# Editing a helical minibinder against a head-tail adaptor protein

The site examined here, on a head-tail adaptor protein from Alphaproteobacteria, posed a problem of mixed chemistry. Positively charged arginines lay among aromatic rings, small nonpolar residues and exposed backbone, so a single binding face had to meet both charged and water-avoiding surfaces. All structures and binding changes described here were computational predictions, not experimental observations.

Target sequence: MAVLTMTMMKAGAMRHQITLERMTETVQPSGAVTQIWASYATPRAEVVQQELTDYLSGAGEGTTGTIAFRLWYVPNVSTADRITYNGATYAISGVLEIANGRGLEIRAVTQ

Starting binder sequence: SIEEQVDRYIRLFDELMNSGMSFGDARFLVMQTASDTLGDLLDAHGNDPEFEEEIDEIFDQVINRIFEEMDERLAQ

Folding the sequences together gives this model.
């Protein structure tokens, strides 16, 4: 039954809009290399796991957190990409195909 | 109706494939369109939980059906 393959994927739970970004390099006329993060997809996703850990680093405070998103399949997502969500930027730490390739679960950590 | 919505998305899928788009890219665009439509509807009516439940149930059925149809076309 197709419903069993889809039990992890709830379309109505995919309410959060995330931005998938990929870095590209451009060479300026001066010869300098500029790195630009550009959005390539803005899918809706479900936030299925979120852990936030505060810590003190050096002379200040830092925040480390992990988050997991479930979304319908987006081609060519890799750990070289990043996610912007709710004003924060996350480095992608893992990409897992789920629901027989119909979806992705992306795990990411705060930058 | 659910059948009318399925027909609309499958027509879009067929048009994309006929234009030369790969299966993966066509499926991606169809699912993005459906997901955006559902999200926009729910955002616009976020204070009506009975409407949200009704739309959520409809789209669950539509999405399951369009995946089945697209998979059948890939298998041919």
């Amino acid at each position: 039954m197709a419903v069993l393959t889809m039990t992890m994927m709830k379309a109505g739970a995919m309410r959060h809009q995330i931005t998938l970004e990929r870095m590209t390099e451009t060479v300026q006329p001066s010869g300098a290399v500029t790195q630009i993060w550009a959005s390539y997809a803005t899918p809706r996703a479900e936030v299925v796991q979120q852990e936030l850990t505060d810590y003190l680093s050096g002379a200040g405070e830092g925040t480390t957190g992990t988050i997991a998103f479930r979304l319908w399949y987006v081609p060519n997502v890799s750990t070289a990409d990043r996610i912007t969500y709710n004003g924060a930027t996350y480095a992608i730490s893992g990409v897992l195909e789920i629901a027989n390739g119909r979806g992705l679960e992306i795990r990411a950590v705060t930058q | 109706s659910i059948e009318e919505q399925v027909d609309r998305y499958i027509r879009l899928f067929d048009e994309l494939m006929n234009s030369g788009m790969s299966f993966g890219d066509a499926r991606f665009l169809v699912m993005q369109t459906a997901s955006d439509t559902l999200g926009d509807l729910l955002d616009a009516h976020g204070n009506d939980p009975e409407f949200e439940e009704e739309i959520d149930e409809i789209f669950d059925q539509v999405i399951n059906r369009i995946f089945e149809e697209m998979d059948e076309r890939l298998a041919q």

The 76-residue minibinder approached the target with its helices 2 and 3. Each design was made from, and compared with, the best sequence so far, called the template. Edits always refer to the binder.

## Helix 3 and target Arg102

The first design carried E52G/F67I. Binder Glu52 had formed a salt bridge with target Arg15, and binder Phe67 had rested against target Trp72 and Arg102. In essence, the edits greatly reduced predicted binding. Gly52 made no lasting contact, and Ile67 reached Arg102 but not Trp72. The loss of a charge pair, the loss of aromatic packing and glycine's poor helix propensity could each have contributed. The starting sequence remained the template.

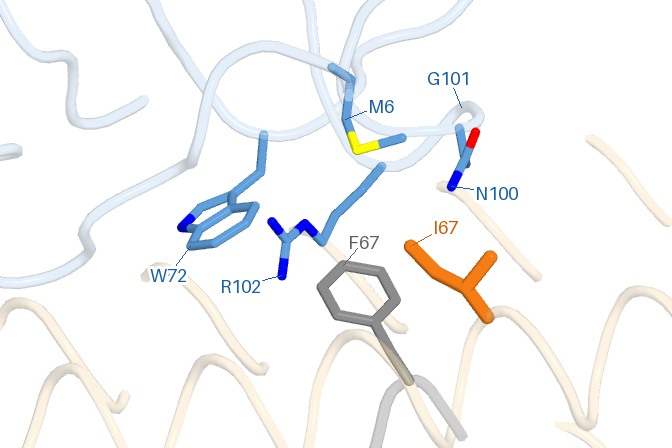
F67I near target Trp72 and Arg102, with the old side chain in gray, the new one in orange and target residues in blue. Each close-up shows one of several predicted models, with close polar atoms joined by dashes; the description keeps to bonds found in a majority of the models.

D71N changed binder Asp71, which had been paired with target Arg102. When binding was modelled, the result was a large loss relative to the template. Asn71 had no stable partner, and a new hydrogen bond from binder Asn64 to Arg102 did not compensate. Because asparagine is close to aspartate in size but neutral, the negative charge was probably what mattered in this pose.

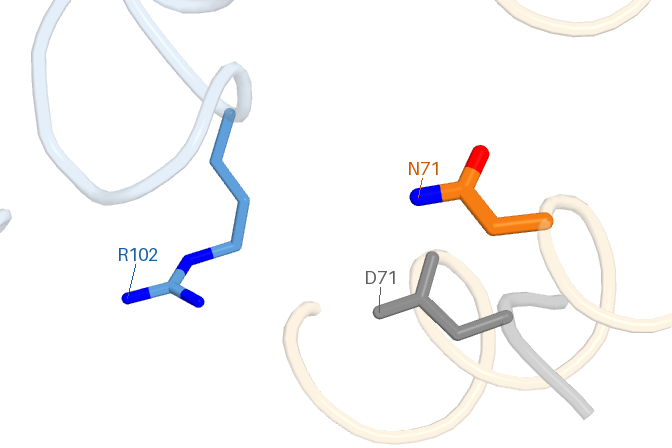
D71N beside target Arg102.

## Around target Arg15 and Arg44

In Q32M/D43N, the residues replaced were binder Gln32, which had lain against target Pro43, and binder Asp43, which had bridged target Arg15 and Arg44. The prediction was essentially a draw, and the template was kept. Met32 still met Pro43, whereas Asn43 only grazed the arginines. The binder also shifted, gaining contacts with target Tyr73, Ala11 and the Arg44 backbone while losing others, including the bridge from its Asp71 to target Arg102. The new pose may have offset those losses, so the result did not show that either aspartate was dispensable in the original one.

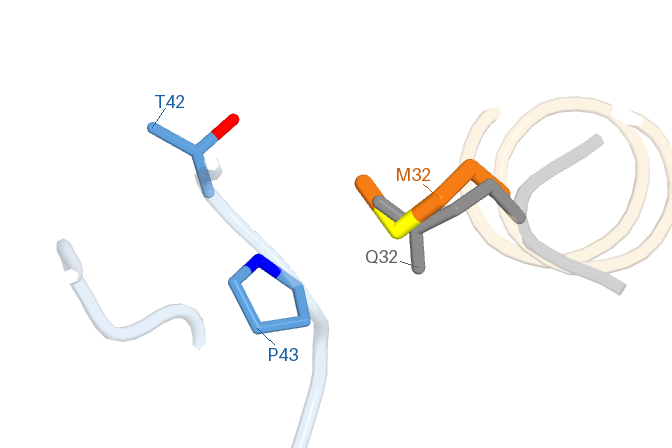
Q32M with target Thr42 and Pro43.

L38D/D56R altered binder Leu38, which had covered target Ala11, and binder Asp56, which had only brushed target Gly12. Their net effect was to weaken predicted binding sharply. Asp38 lost contact with the target, and Arg56 lay against Gly12 with its positive charge close to target Arg15. Both the missing nonpolar contact and charge repulsion were plausible causes.

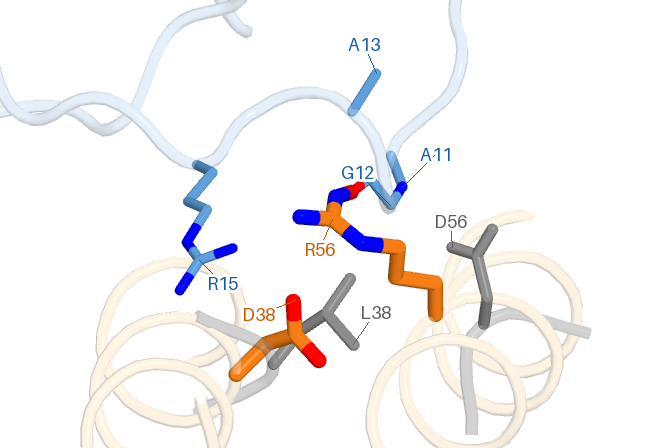
D56R and L38D near target Ala11, Gly12 and Arg15.

L42Y/N64E came next. Binder Leu42 had leaned on target Arg15 and hydrogen-bonded to it through the backbone, while binder Asn64 had skimmed target Val3 and Met6. Computed binding for this variant fell below that of the template. Tyr42 lay against target Arg44 instead, and binder Asp40 and Asp43 both lost their salt bridges to that arginine. The larger ring may have displaced them, at a cost that a new bridge from Glu64 to target Arg102 did not repay.

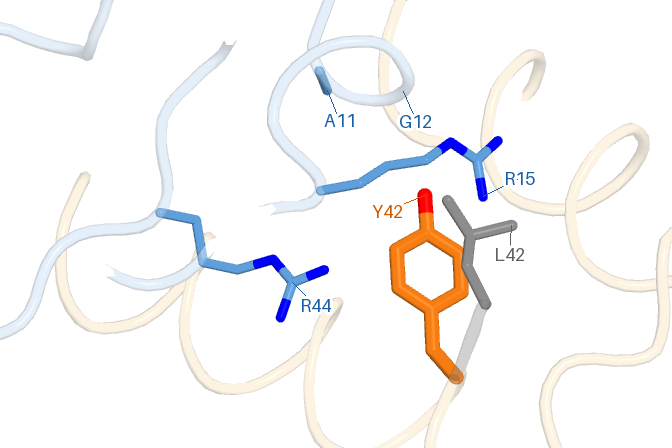
L42Y among target Ala11, Gly12, Arg15 and Arg44.

## Target Trp72 and the adjoining loop

M31L replaced binder Met31, which had packed against target Trp72. This conservative edit was predicted to be a major setback. Leu31 failed to hold the ring, and binder Leu42 also lost its packing on target Arg15. Methionine's long, flexible side chain probably reached a surface that the shorter, branched leucine could not, so nonpolar character alone was not enough.

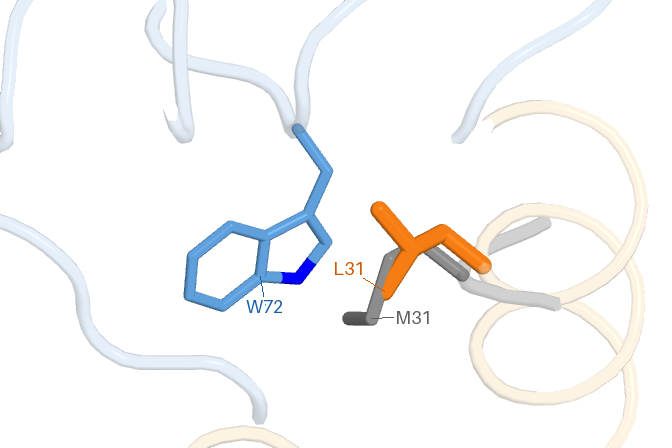
M31L beside target Trp72.

F28I/L42E changed binder Phe28, which had covered target Val74 and Pro75, together with binder Leu42, the neighbor of target Arg15. Overall, the pair left predicted binding much as it was, and it was not adopted. Ile28 settled against target Tyr73 and Pro75, while Glu42 both packed on Arg15 and formed a salt bridge with it. Either both edits were neutral or their effects cancelled.

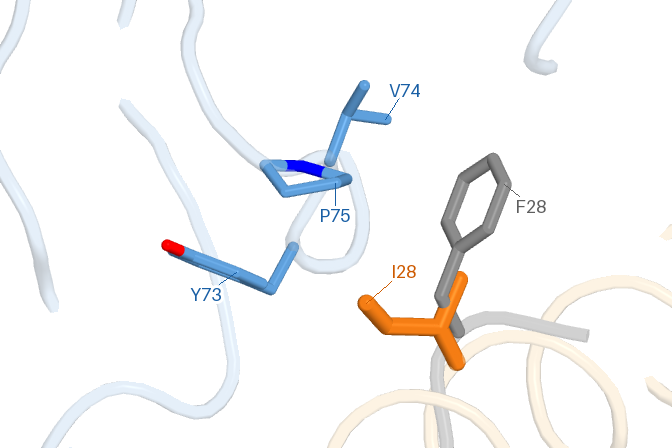
F28I against target Tyr73, Val74 and Pro75.

F28L/D71N again replaced the binder phenylalanine over target Val74 and Pro75, along with the aspartate paired with target Arg102. Modelling showed a steep drop in binding from the template. Leu28 kept only Val74, Asn71 was again unpartnered, and binder Phe67 left target Trp72. Since D71N had been similarly damaging by itself, little could be concluded about Leu28.

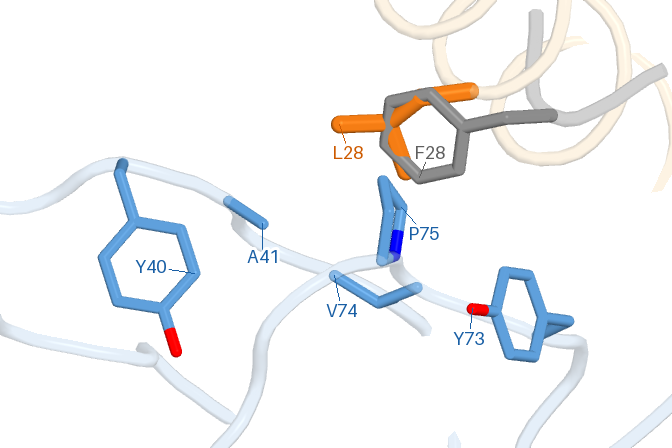
F28L near target Tyr73, Val74 and Pro75, with Tyr40 and Ala41 also drawn.

F28S, made alone, exchanged the same binder ring over target Val74 and Pro75 for a small hydroxyl side chain. By the prediction this was an improvement, and the design became the template. Ser28 lay against target Tyr73 and hydrogen-bonded to its backbone, and binder Gln32 gained hydrogen bonds to the backbone of target Trp72 and Tyr73. Serine probably allowed a close polar fit to the loop that phenylalanine, isoleucine and leucine could not provide. The gain came even though binder Arg27 now sat near the like-charged target Arg102.

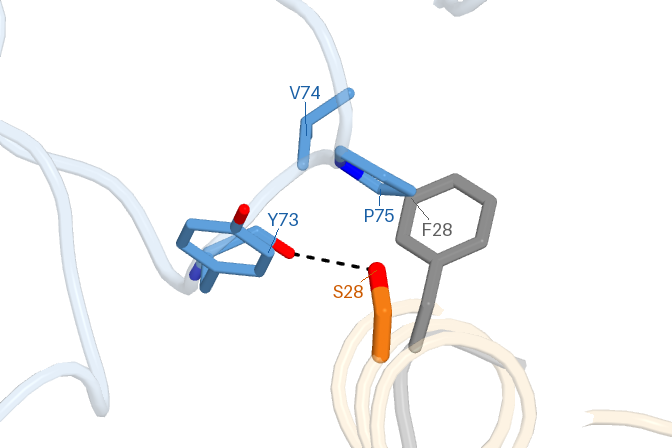
F28S beside target Tyr73, Val74 and Pro75.

## Target Arg15 and the edge near Pro75

L42E was then made alone on the Ser28 template, where binder Leu42 touched target Gly12 and Arg15 and retained its backbone hydrogen bond to the latter. The edit's effect was to lower predicted binding. Glu42 formed a salt bridge with Arg15, but leucine's contacts disappeared, as did the bridge from binder Asp43 to Arg15. The new acid thus seemed to replace an existing charge pair at the expense of packing. In F28I/L42E, glutamate had preserved the packing on Arg15, which may explain why it was tolerated there.

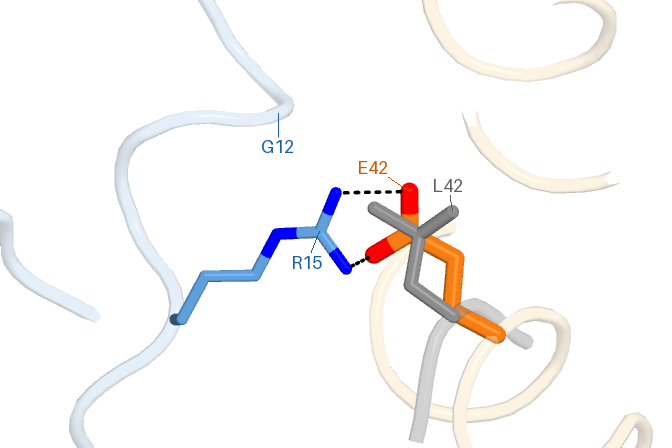
L42E with target Gly12 and Arg15.

D25N removed the charge from binder Asp25, which made only glancing contact with target Pro75. The computed result was binding on a par with the template, which was retained. Asn25 was just as peripheral. Unlike binder Asp71, this aspartate had no salt bridge to the target to lose, which probably explained the different response to the same substitution.

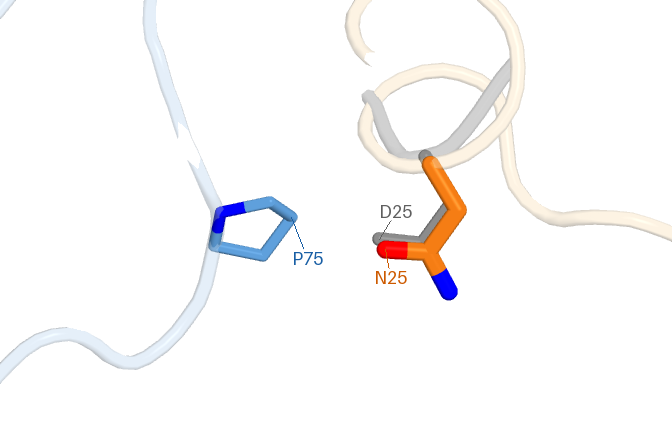
D25N near target Pro75.

L42I/F67L altered binder Leu42, on target Gly12 and Arg15, and binder Phe67, on target Trp72 and Arg102. The combination was predicted to be a step backward. Ile42 scarcely reached Arg15, and binder Asp43 again lost its bridge to that residue. Leu67, like isoleucine earlier, kept Arg102 but gave up Trp72. Side-chain shape may have mattered at both positions, although their contributions could not be separated.

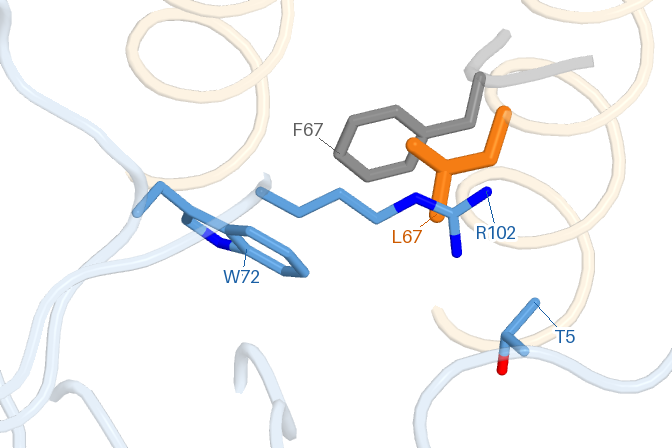
F67L with target Thr5, Trp72 and Arg102.

L38W/L42R enlarged two binder leucines, Leu38 over target Ala11 and Gly12, and Leu42 over Gly12 and Arg15. Taken together, the edits reduced modelled binding. Trp38 found no steady contact, while Arg42 lay against target Arg15, placing like charges together. Salt bridges from binder Asp43 to Arg15 and from binder Asp60 to target Lys10 were also lost. Poor fit of the large ring and repulsion between arginines were both likely contributors.

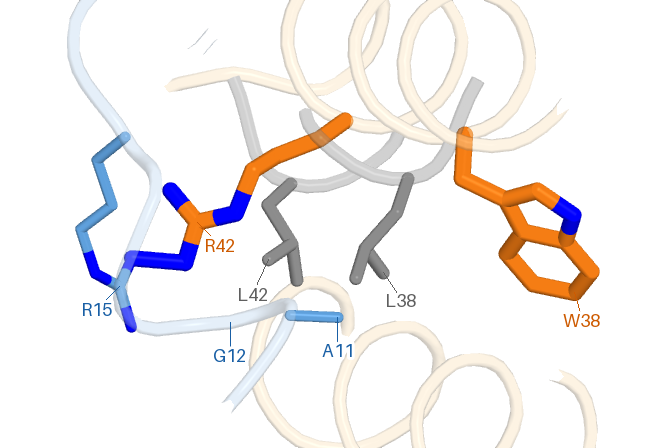
L42R and L38W near target Ala11, Gly12 and Arg15.

D43W put tryptophan in place of binder Asp43, the partner of target Arg15 and Arg44. Predicted binding of this variant was far below that of the template. Trp43 engaged neither arginine, and neighboring binder Leu42 lost its contact with target Gly12 and its backbone hydrogen bond to Arg15. Given that asparagine had been tolerated in a shifted pose, the damage probably reflected added bulk as well as lost charge.

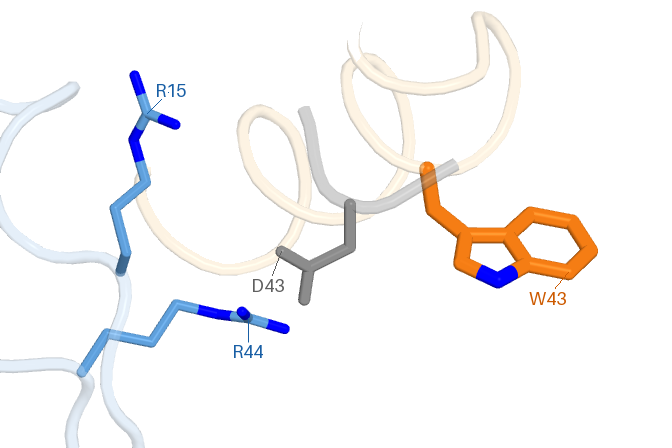
D43W beside target Arg15 and Arg44.

## The interface margins and target Gly12

D25H/I66L changed binder Asp25, at the fringe of target Pro75, and binder Ile66, which had no persistent target contact. The pair was predicted to make little difference and was not carried forward. His25 remained marginal, and Leu66 stayed clear of the target. Binder Gln32 lost its hydrogen bonds to the backbone of target Trp72 and Tyr73 without evident cost, suggesting that they had not been the main benefit of F28S.

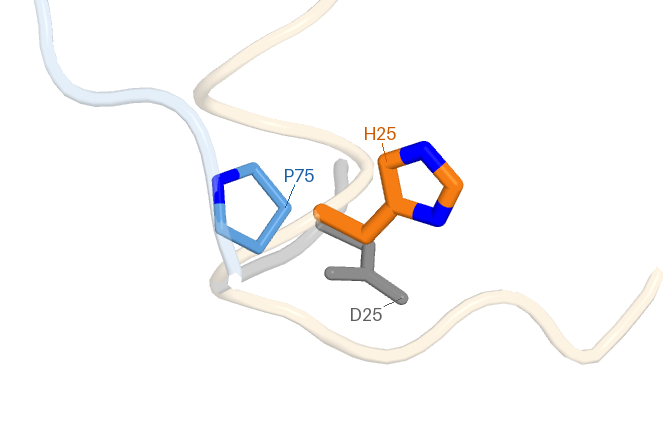
D25H near target Pro75.

L38R/L42F replaced the binder leucines that lay over target Ala11, Gly12 and Arg15. What the edits did was cut predicted binding severely. Arg38 touched Ala11 and hydrogen-bonded to the backbone of target Ala11 and Met14, but Phe42 lost contact with the target, and the bridge from binder Asp43 to Arg15 broke once more. The new hydrogen bonds apparently could not make up for the disruption around Arg15, and added positive charge may also have been unfavorable.

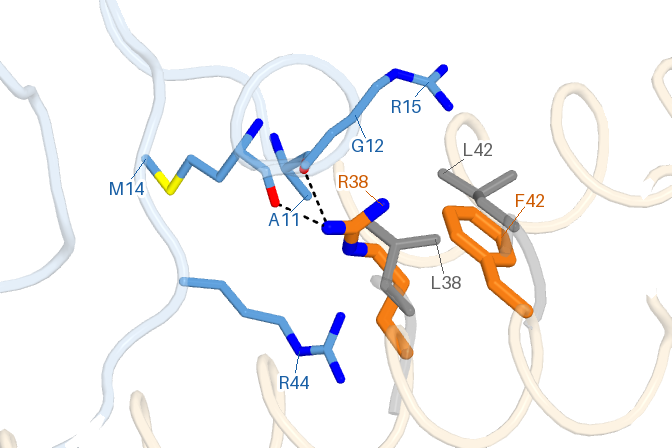
L38R and L42F among target Ala11, Gly12, Met14, Arg15 and Arg44.

G24L/D56E changed binder Gly24, which had no regular contact with the target, and binder Asp56, which in this template paired with target Lys10. Modelled binding showed a gain over the template, and both edits were kept. Leu24 packed against target Tyr73, Glu56 lay against target Gly12, and binder Arg27 regained a hydrogen bond to the backbone of target Gly101 seen in the starting design. The Lys10 bridges from binder positions 56 and 60 were lost, as were binder Gln32's hydrogen bonds to the target backbone. New nonpolar contact may have outweighed these losses, and both new residues favor helices more than those they replaced, but neither edit was tested alone.

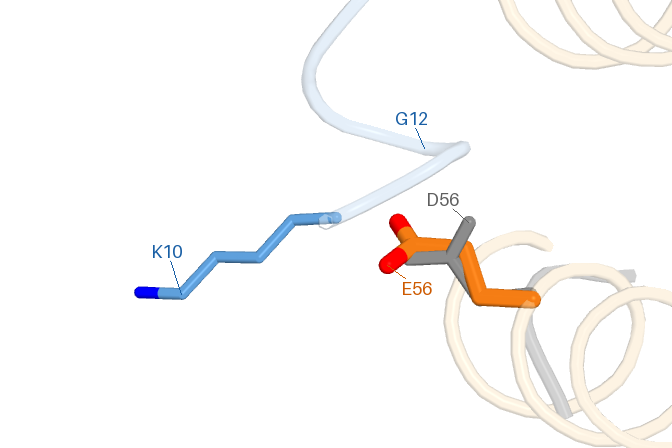
D56E with target Lys10 and Gly12.

## What the target asked of a binder

The best design overall carried G24L/F28S/D56E. It was predicted to bind far better than the starting design, and its interface was modelled with confidence.

Final binder sequence: SIEEQVDRYIRLFDELMNSGMSFLDARSLVMQTASDTLGDLLDAHGNDPEFEEEIEEIFDQVINRIFEEMDERLAQ

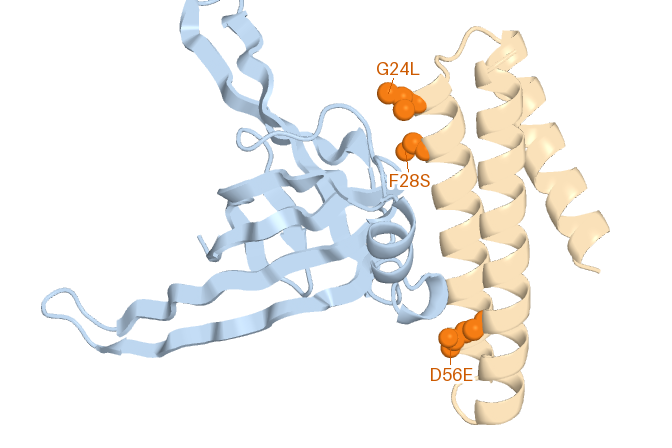
The whole final complex, with the target in pale blue, the binder in pale orange and side chains that differ from the start as orange spheres.

The predictions favored a binder that met the target's arginines with acids: Asp40 and Asp43 at target Arg44, Asp43 also at Arg15, and Asp71 at Arg102. Target Trp72 was best served by binder Met31, Ile63 and Phe67, with the clearest evidence for methionine's reach at position 31. Along the target's Tyr73 loop, the models preferred a small hydrogen-bonding serine at binder position 28, while binder Arg27 bonded to the backbone of target Gly101. Leucines at binder positions 38 and 42 suited target Ala11, Gly12 and Arg15, and no design replacing either improved on its template. Binder Leu24 and Glu56 were supported only as a pair, and positions 25 and 66 tolerated the changes tried.

The predictions argued against neutralizing binder Asp71, shortening Met31 or placing a bulky ring at position 43. Less directly, since the edits came in pairs, they disfavored rings at binder positions 38 and 42, aliphatic replacements for Phe67 and positive charge near target Arg15. A new salt bridge was not favored when it came at the cost of existing packing and charge pairs.